# Fitting a minibinder to a Regulator of ribonuclease activity B domain-containing protein

The surface that the binder covers on this Regulator of ribonuclease activity B domain-containing protein spans an N-terminal helix, the neighboring sheet and a long acidic loop.

Target sequence: MSALKQMFDHIRSETDWNLDGPLRWEYFFADPAQQPLQQLAEQLTKDGYRVIDIFLGERDEDDGDDEESYFLHVDKLEHHTLETLNQRNAAFDALAKRFHVAAYDGMDVGPA

Starting minibinder, 92 residues: MEELIRELEERYERLRDPEEREVARRVIKVVKFLDKHFPDAEVRVEPSDDGGYLIIAKVEEEEVEELRRRVRYKVPSMRFYNGGKLVVFIEP

Here is the predicted structure of the unmutated complex.
């Protein structure tokens, strides 16, 4: 069982969210520079995502060798199964590469 | 969280595979970040069968969005997405 599957199981058993309907899915991309993220944000807006912010990551004294990055934060109200989320994550990995963005940094989820 | 961190560090020292060690190291960074900045958070760590982890962090409602942003800044390991090996789930 993957960590994503465990997350779905947790949501279903421990929250009152309707996992079978739309939830607020959030996606993050990271790059040392703003410009590729701005271009990606324009594309994601056309693709129906809401752009929340492009923001500069803060450095913590405890992070030693981590360098600063900018982050693009988008969300969308949509339904996912484990399968469609895995497909979306793979598609966003590819999208980051196509736009010369250093990383598709991850996702999050909240109630609708 | 001192006990959880100690348990995670002991697990890390026993791992041999470089990829598994890197994921476990990132889990420790997340939990240490939570202990330092959100000390009242209720934190649970669940290993997965593929060498990944689910971290569940329960915080006050008003802290949820701050934590989501800060986890991305300080510990990009939730976003160590390479195969979904680290998931940080934040709830009120």
């Amino acid at each position: 069982m993957s960590a994503l599957k465990q997350m779905f199981d947790h949501i279903r058993s421990e929250t009152d969210w309707n996992l079978d309907g739309p939830l607020r899915w959030e996606y993050f991309f990271a790059d040392p520079a703003q410009q590729p993220l701005q271009q990606l944000a324009e594309q994601l807006t056309k693709d129906g995502y809401r752009v929340i912010d492009i923001f500069l990551g803060e450095r913590d004294e405890d992070d030693g060798d981590d360098e600063e990055s900018y982050f693009l934060h988008v969300d969308k109200l949509e339904h996912h199964t484990l399968e469609t989320l895995n497909q979306r994550n793979a598609a966003f990995d590819a999208l980051a590469k196509r736009f010369h963005v250093a990383a598709y940094d991850g996702m999050d989820v909240g109630p609708a | 969280m001192e006990e959880l961190i100690r348990e995670l560090e002991e697990r890390y020292e026993r791992l041999r595979d470089p990829e598994e060690r890197e994921v476990a190291r990132r889990v420790i960074k997340v939990v240490k970040f939570l202990d330092k900045h959100f000390p009242d958070a209720e934190v649970r760590v669940e290993p997965s069968d593929d060498g990944g982890y689910l971290i569940i962090a329960k915080v006050e409602e008003e802290e949820v969005e701050e934590l989501r942003r800060r986890v991305r800044y300080k510990v990009p390991s939730m976003r160590f997405y390479n195969g979904g090996k680290l998931v940080v789930f934040i709830e009120p």

All structures and outcomes here are computed, so every change in binding is a prediction rather than a measurement. Each step makes substitutions in the current lead, the best binder so far.

## The target's sheet and first helix

Q: What does Y73V do in the binder's third helix?

A: It is predicted to be neutral and is not kept. Valine still meets the target's F55, G57 and F71, suggesting that a smaller hydrophobic group suffices at this stage.

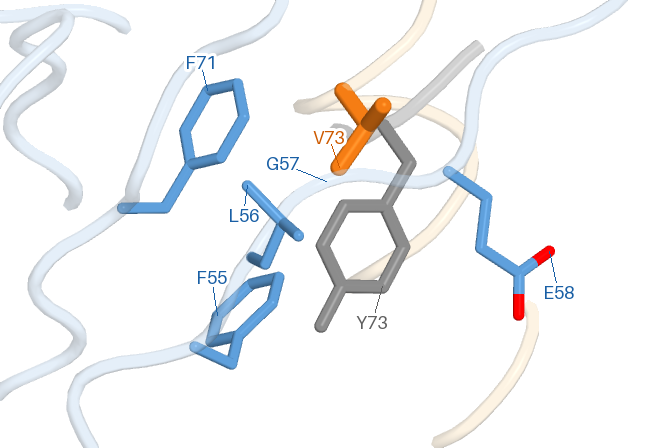
Y73V, with the old side chain gray, the new one orange, and target residues including F55, G57 and F71 blue. In every panel, a dashed line is a polar contact in that particular model; the text follows the consensus of the predictions, so the two can differ.

Q: How about Y81M in the binder's fourth helix, with V87D in its third strand?

A: The pair ranks worse and is dropped. Position 81 gains only a glancing contact with target L4. Binder V87 rests against target A3, L4 and M7, whereas aspartate merely grazes target M107. A charge probably suits that nonpolar patch poorly.

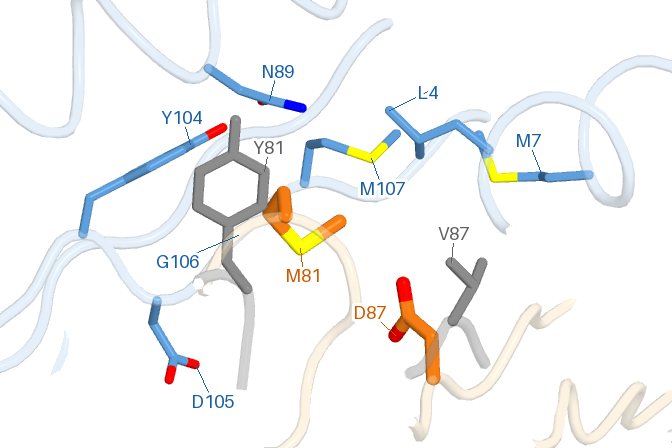
Y81M and V87D with target L4, M7 and M107.

Q: What follows from K29R in the binder's second helix and S48F in its first strand?

A: Predicted binding is about unchanged, so the current lead stays. Arginine forms salt bridges with target D63 and D66, and phenylalanine extends serine's contacts to target M1 and Q6. However, binder D49 loses its hydrogen bonds to target M1, perhaps offsetting the gains.

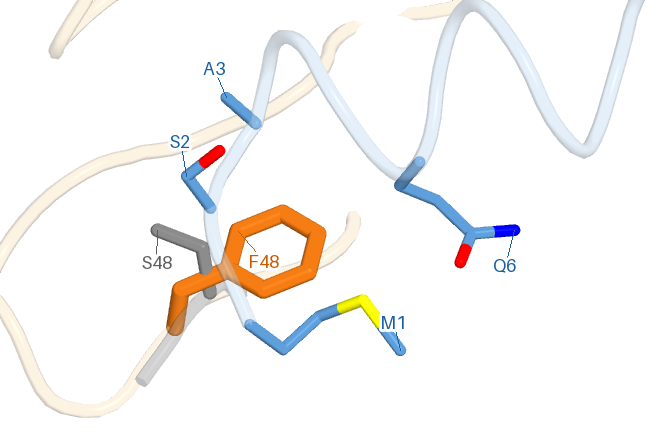
S48F with target M1, S2, A3 and Q6.

Q: What if V87D comes with Y81R?

A: This is predicted to weaken binding and is discarded. Arginine finds no steady partner, aspartate only brushes target A3 and L4, and the binder shifts. The lost valine packing is again a plausible cause.

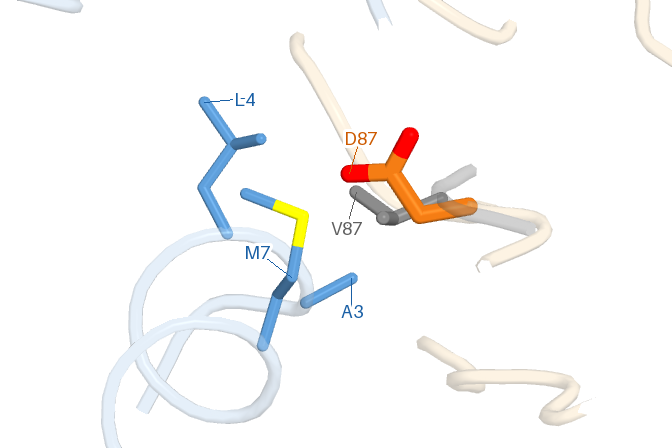
V87D with target A3, L4 and M7.

Q: And Y81R with M78V, both in the binder's fourth helix?

A: The result is computed to be neutral, and neither is kept. Position 78 trades one faint contact for another, while 81 stays unengaged. Since Y81R is tolerated here, V87D probably explains the earlier setbacks.

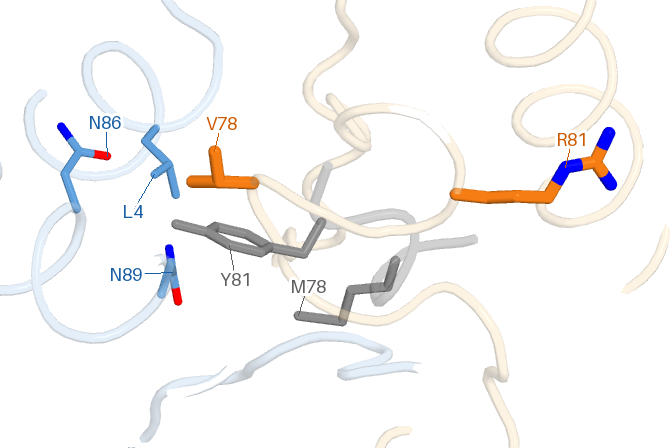
M78V and Y81R with target L4, N86 and N89, the old binder laid onto the new pose.

Q: How does G84N, in a binder loop, fare?

A: It is predicted to be beneficial and becomes the current lead. Glycine scarcely reaches target A3 and L4, while asparagine lies against L4, possibly extending the cover of this patch. Binder E46 also gains a hydrogen bond to target Q6.

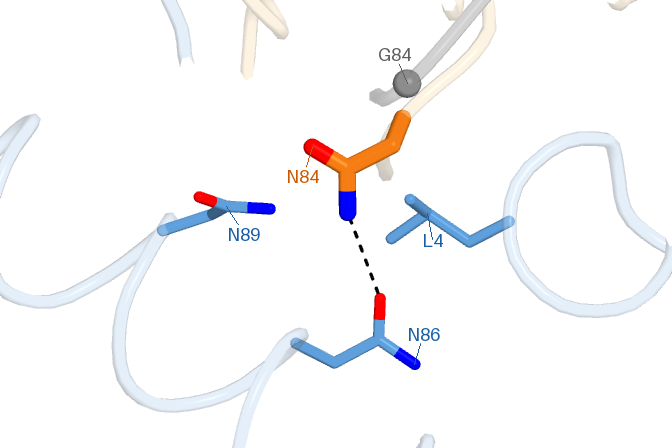
G84N with target L4, N86 and N89.

## The charged residues of the target's sheet

Q: What comes of F38Y in a binder loop and R68K in its third helix?

A: Together they rank better, and both are carried forward. Lysine keeps the salt bridge to target E26 but loses arginine's hydrogen bond to the target's V109 backbone. Neither residue at 38 has a steady target contact. New salt bridges from binder K29 and K74 to the acidic loop may help, but neither substitution can be credited alone.

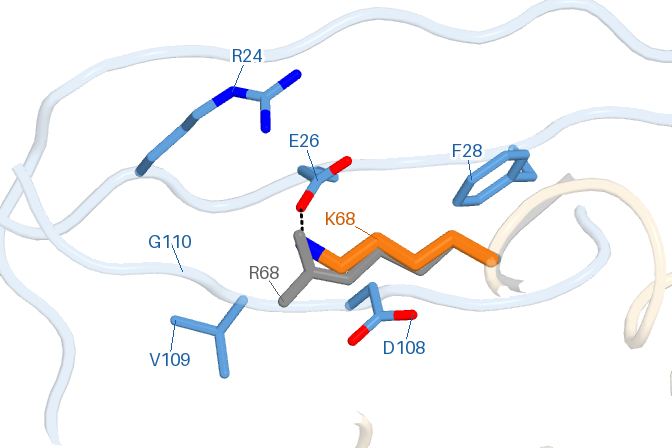
R68K with target R24, E26, D108 and V109.

Q: Does S77V, in the binder's fourth helix, matter?

A: It is predicted to be neutral and is left out. Serine's hydrogen bonds to target D105 give way to a marginal contact, so they appear dispensable.

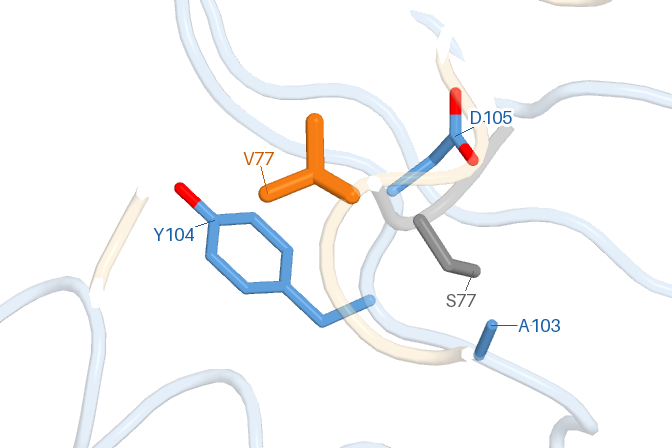
S77V with target A103, Y104 and D105.

## Along the target's N-terminal helix

Q: What happens with F89L in the binder's third strand?

A: It ranks about the same, and the current lead stands. Leucine loses target V109 but still touches M7, H10, I11 and W17, so an aromatic ring seems unnecessary.

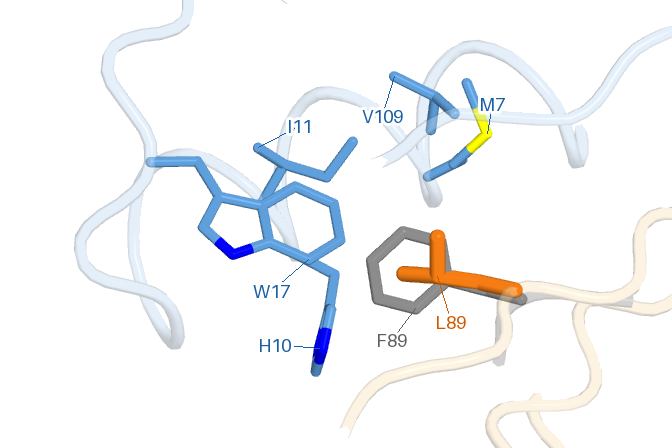
F89L with target M7, H10, I11, W17 and V109.

Q: How do L54F, in the binder's second strand, and K68Y fare together?

A: They are predicted to destabilize the complex greatly and are rejected. Phenylalanine adds target H10 to leucine's contacts with Q6 and M7, but tyrosine forfeits the salt bridge to target E26, and the binder moves. Crowding at 54, lost charge at 68, or both could be responsible.

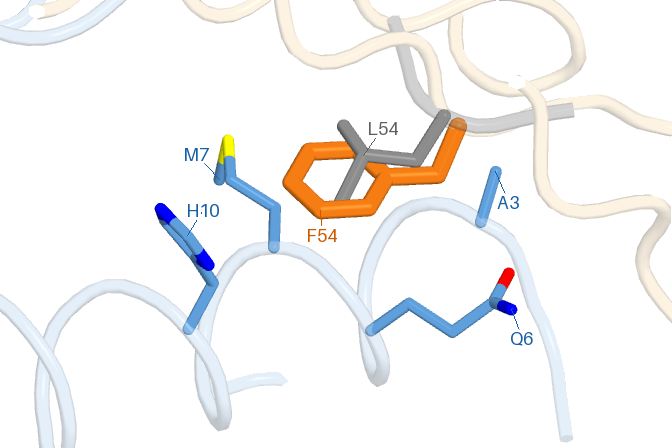
L54F with target A3, Q6, M7 and H10.

Q: What about P47T in the binder's first strand and D50V in the following loop?

A: This pair is computed to be highly unfavorable and is dropped. Valine makes fuller contact with target M1, but position 47 loses its backbone hydrogen bond to target Q6. In the shifted pose, binder D49 also loses its bonds to M1. Proline may help hold this segment in shape.

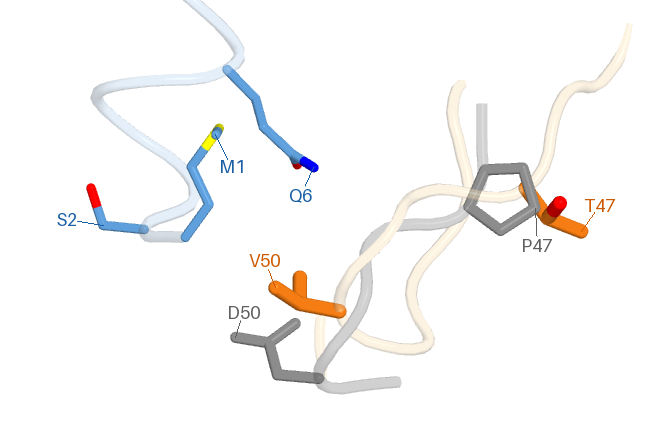
P47T and D50V with target M1, S2 and Q6.

Q: What do K36Q in the binder's second helix and I56E in its second strand do?

A: They rank far worse and are not kept. Glutamine gives up a salt bridge to target E61. Isoleucine's packing against target H10 is replaced by a negative charge near target E14, a likely repulsion, and the pose changes.

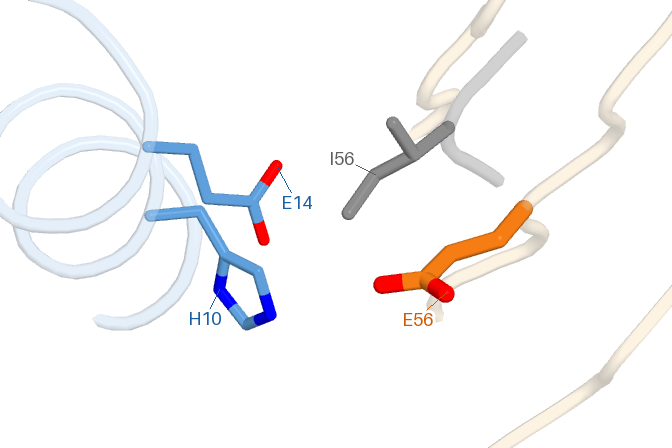
I56E with target H10 and E14.

Q: How does the binder respond to D49F in a loop and F80I in its fourth helix?

A: Predicted binding weakens sharply, and both are discarded. Phenylalanine touches target M1 without aspartate's hydrogen bonds. As the binder repositions, residue 80 moves from target N89 and Y104 to the patch around M7, I11 and W17, which binder F89 occupies in the current lead. These new contacts apparently cannot repay the disruption.

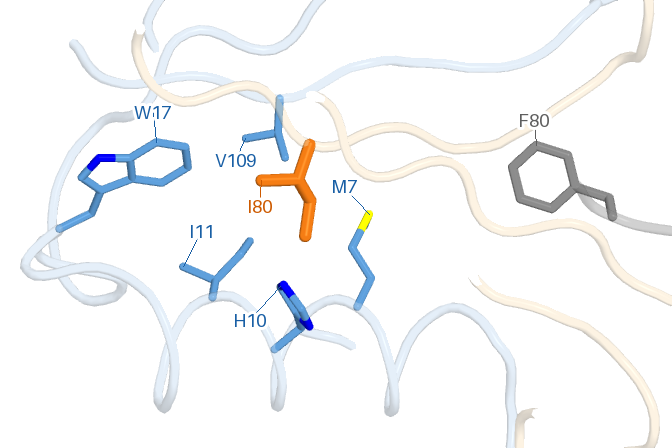
F80I with target M7, H10, I11, W17 and V109, the old binder laid onto the new pose.

Q: What does I56E do alone?

A: It is predicted to be deleterious and is set aside. Again the packing against target H10 goes, glutamate approaches target E14, and the binder shifts. The penalty is smaller than with K36Q included, suggesting that K36Q adds harm in that pair.

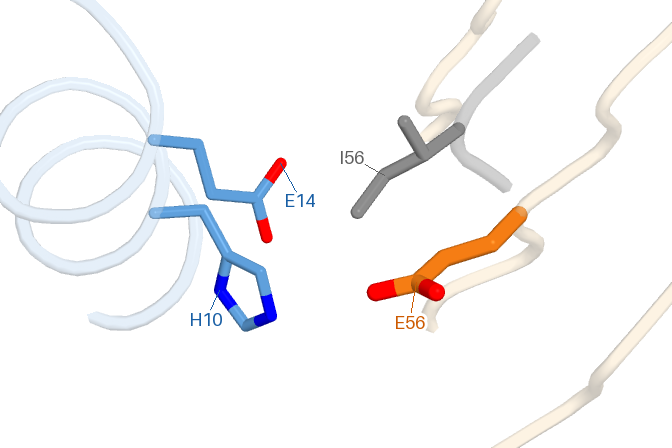
I56E alone, with target H10 and E14.

Q: What if F89L is joined by E91L on the same binder strand?

A: The pair is predicted to strengthen binding and becomes the current lead. Binder L89 sits against target M7 and I11, while position 91 exchanges a hydrogen bond to target H10 for packing against T15 and W17. Binder E46 now bonds to H10, and binder R44 pairs with target E14. Since F89L alone is neutral, E91L appears to supply the gain, at least beside L89, probably by covering more nonpolar surface.

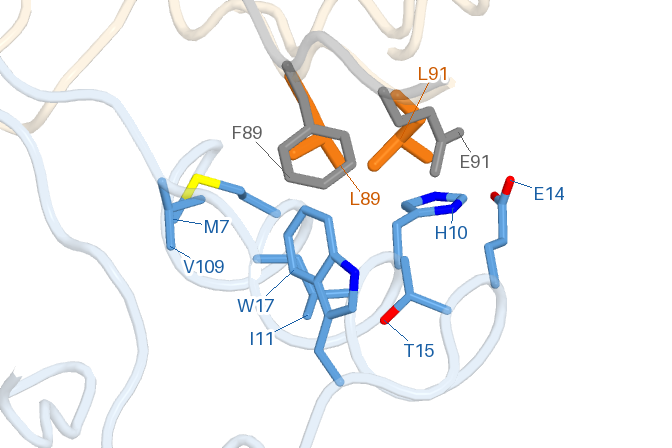
F89L and E91L with target M7, H10, I11, T15 and W17.

## The binder's fourth helix

Q: What is the effect of S77L with Y81N?

A: It is computed to be neutral, and neither is adopted. Leucine, like serine in the current lead, only skims target D105, and position 81 still lacks a steady partner.

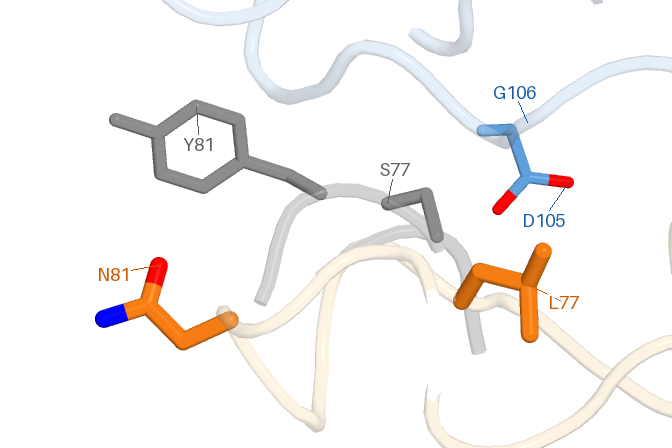
S77L and Y81N with target D105 and G106, the old binder laid onto the new pose.

## The whole interface

The best design carries F38Y, R68K, G84N, F89L and E91L. It ranks far better than the start, and its interface is predicted with confidence.

Final sequence: MEELIRELEERYERLRDPEEREVARRVIKVVKFLDKHYPDAEVRVEPSDDGGYLIIAKVEEEEVEELKRRVRYKVPSMRFYNGNKLVVLILP

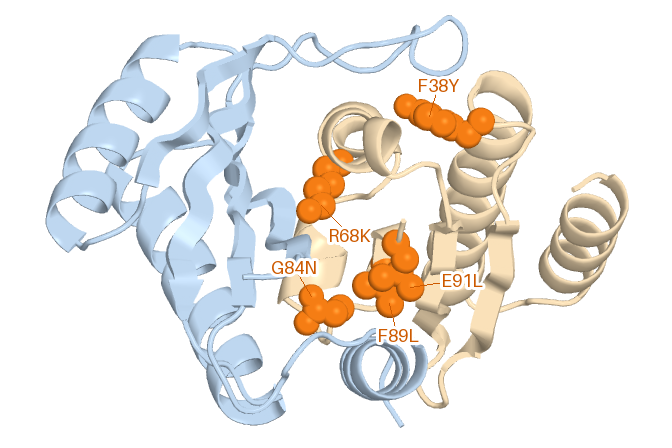
The final complex, target pale blue and binder pale orange, with side chains that differ from the start as orange spheres.

The predictions favor nonpolar cover along the target's first helix and nearby W17, supplied by binder L54, I56, V87, L89 and L91, with N84 resting against target L4. Position 89 accepts phenylalanine or leucine. The favored designs also keep binder P47 and D49, with their backbone hydrogen bonds to target Q6 and M1.

Toward the target's acidic sheet and loop, the favored designs present positive side chains, including K29, K36, K68, R72 and K74, with Y73 against target F71. Binder positions 77, 78 and 81 appear tolerant of change. The predictions argue against acidic residues at 56 and probably 87. Less certainly, since the evidence comes from paired substitutions, they discourage aromatic bulk at 54 or 68 and changes around P47 and D49 that displace the binder from the target's N-terminus.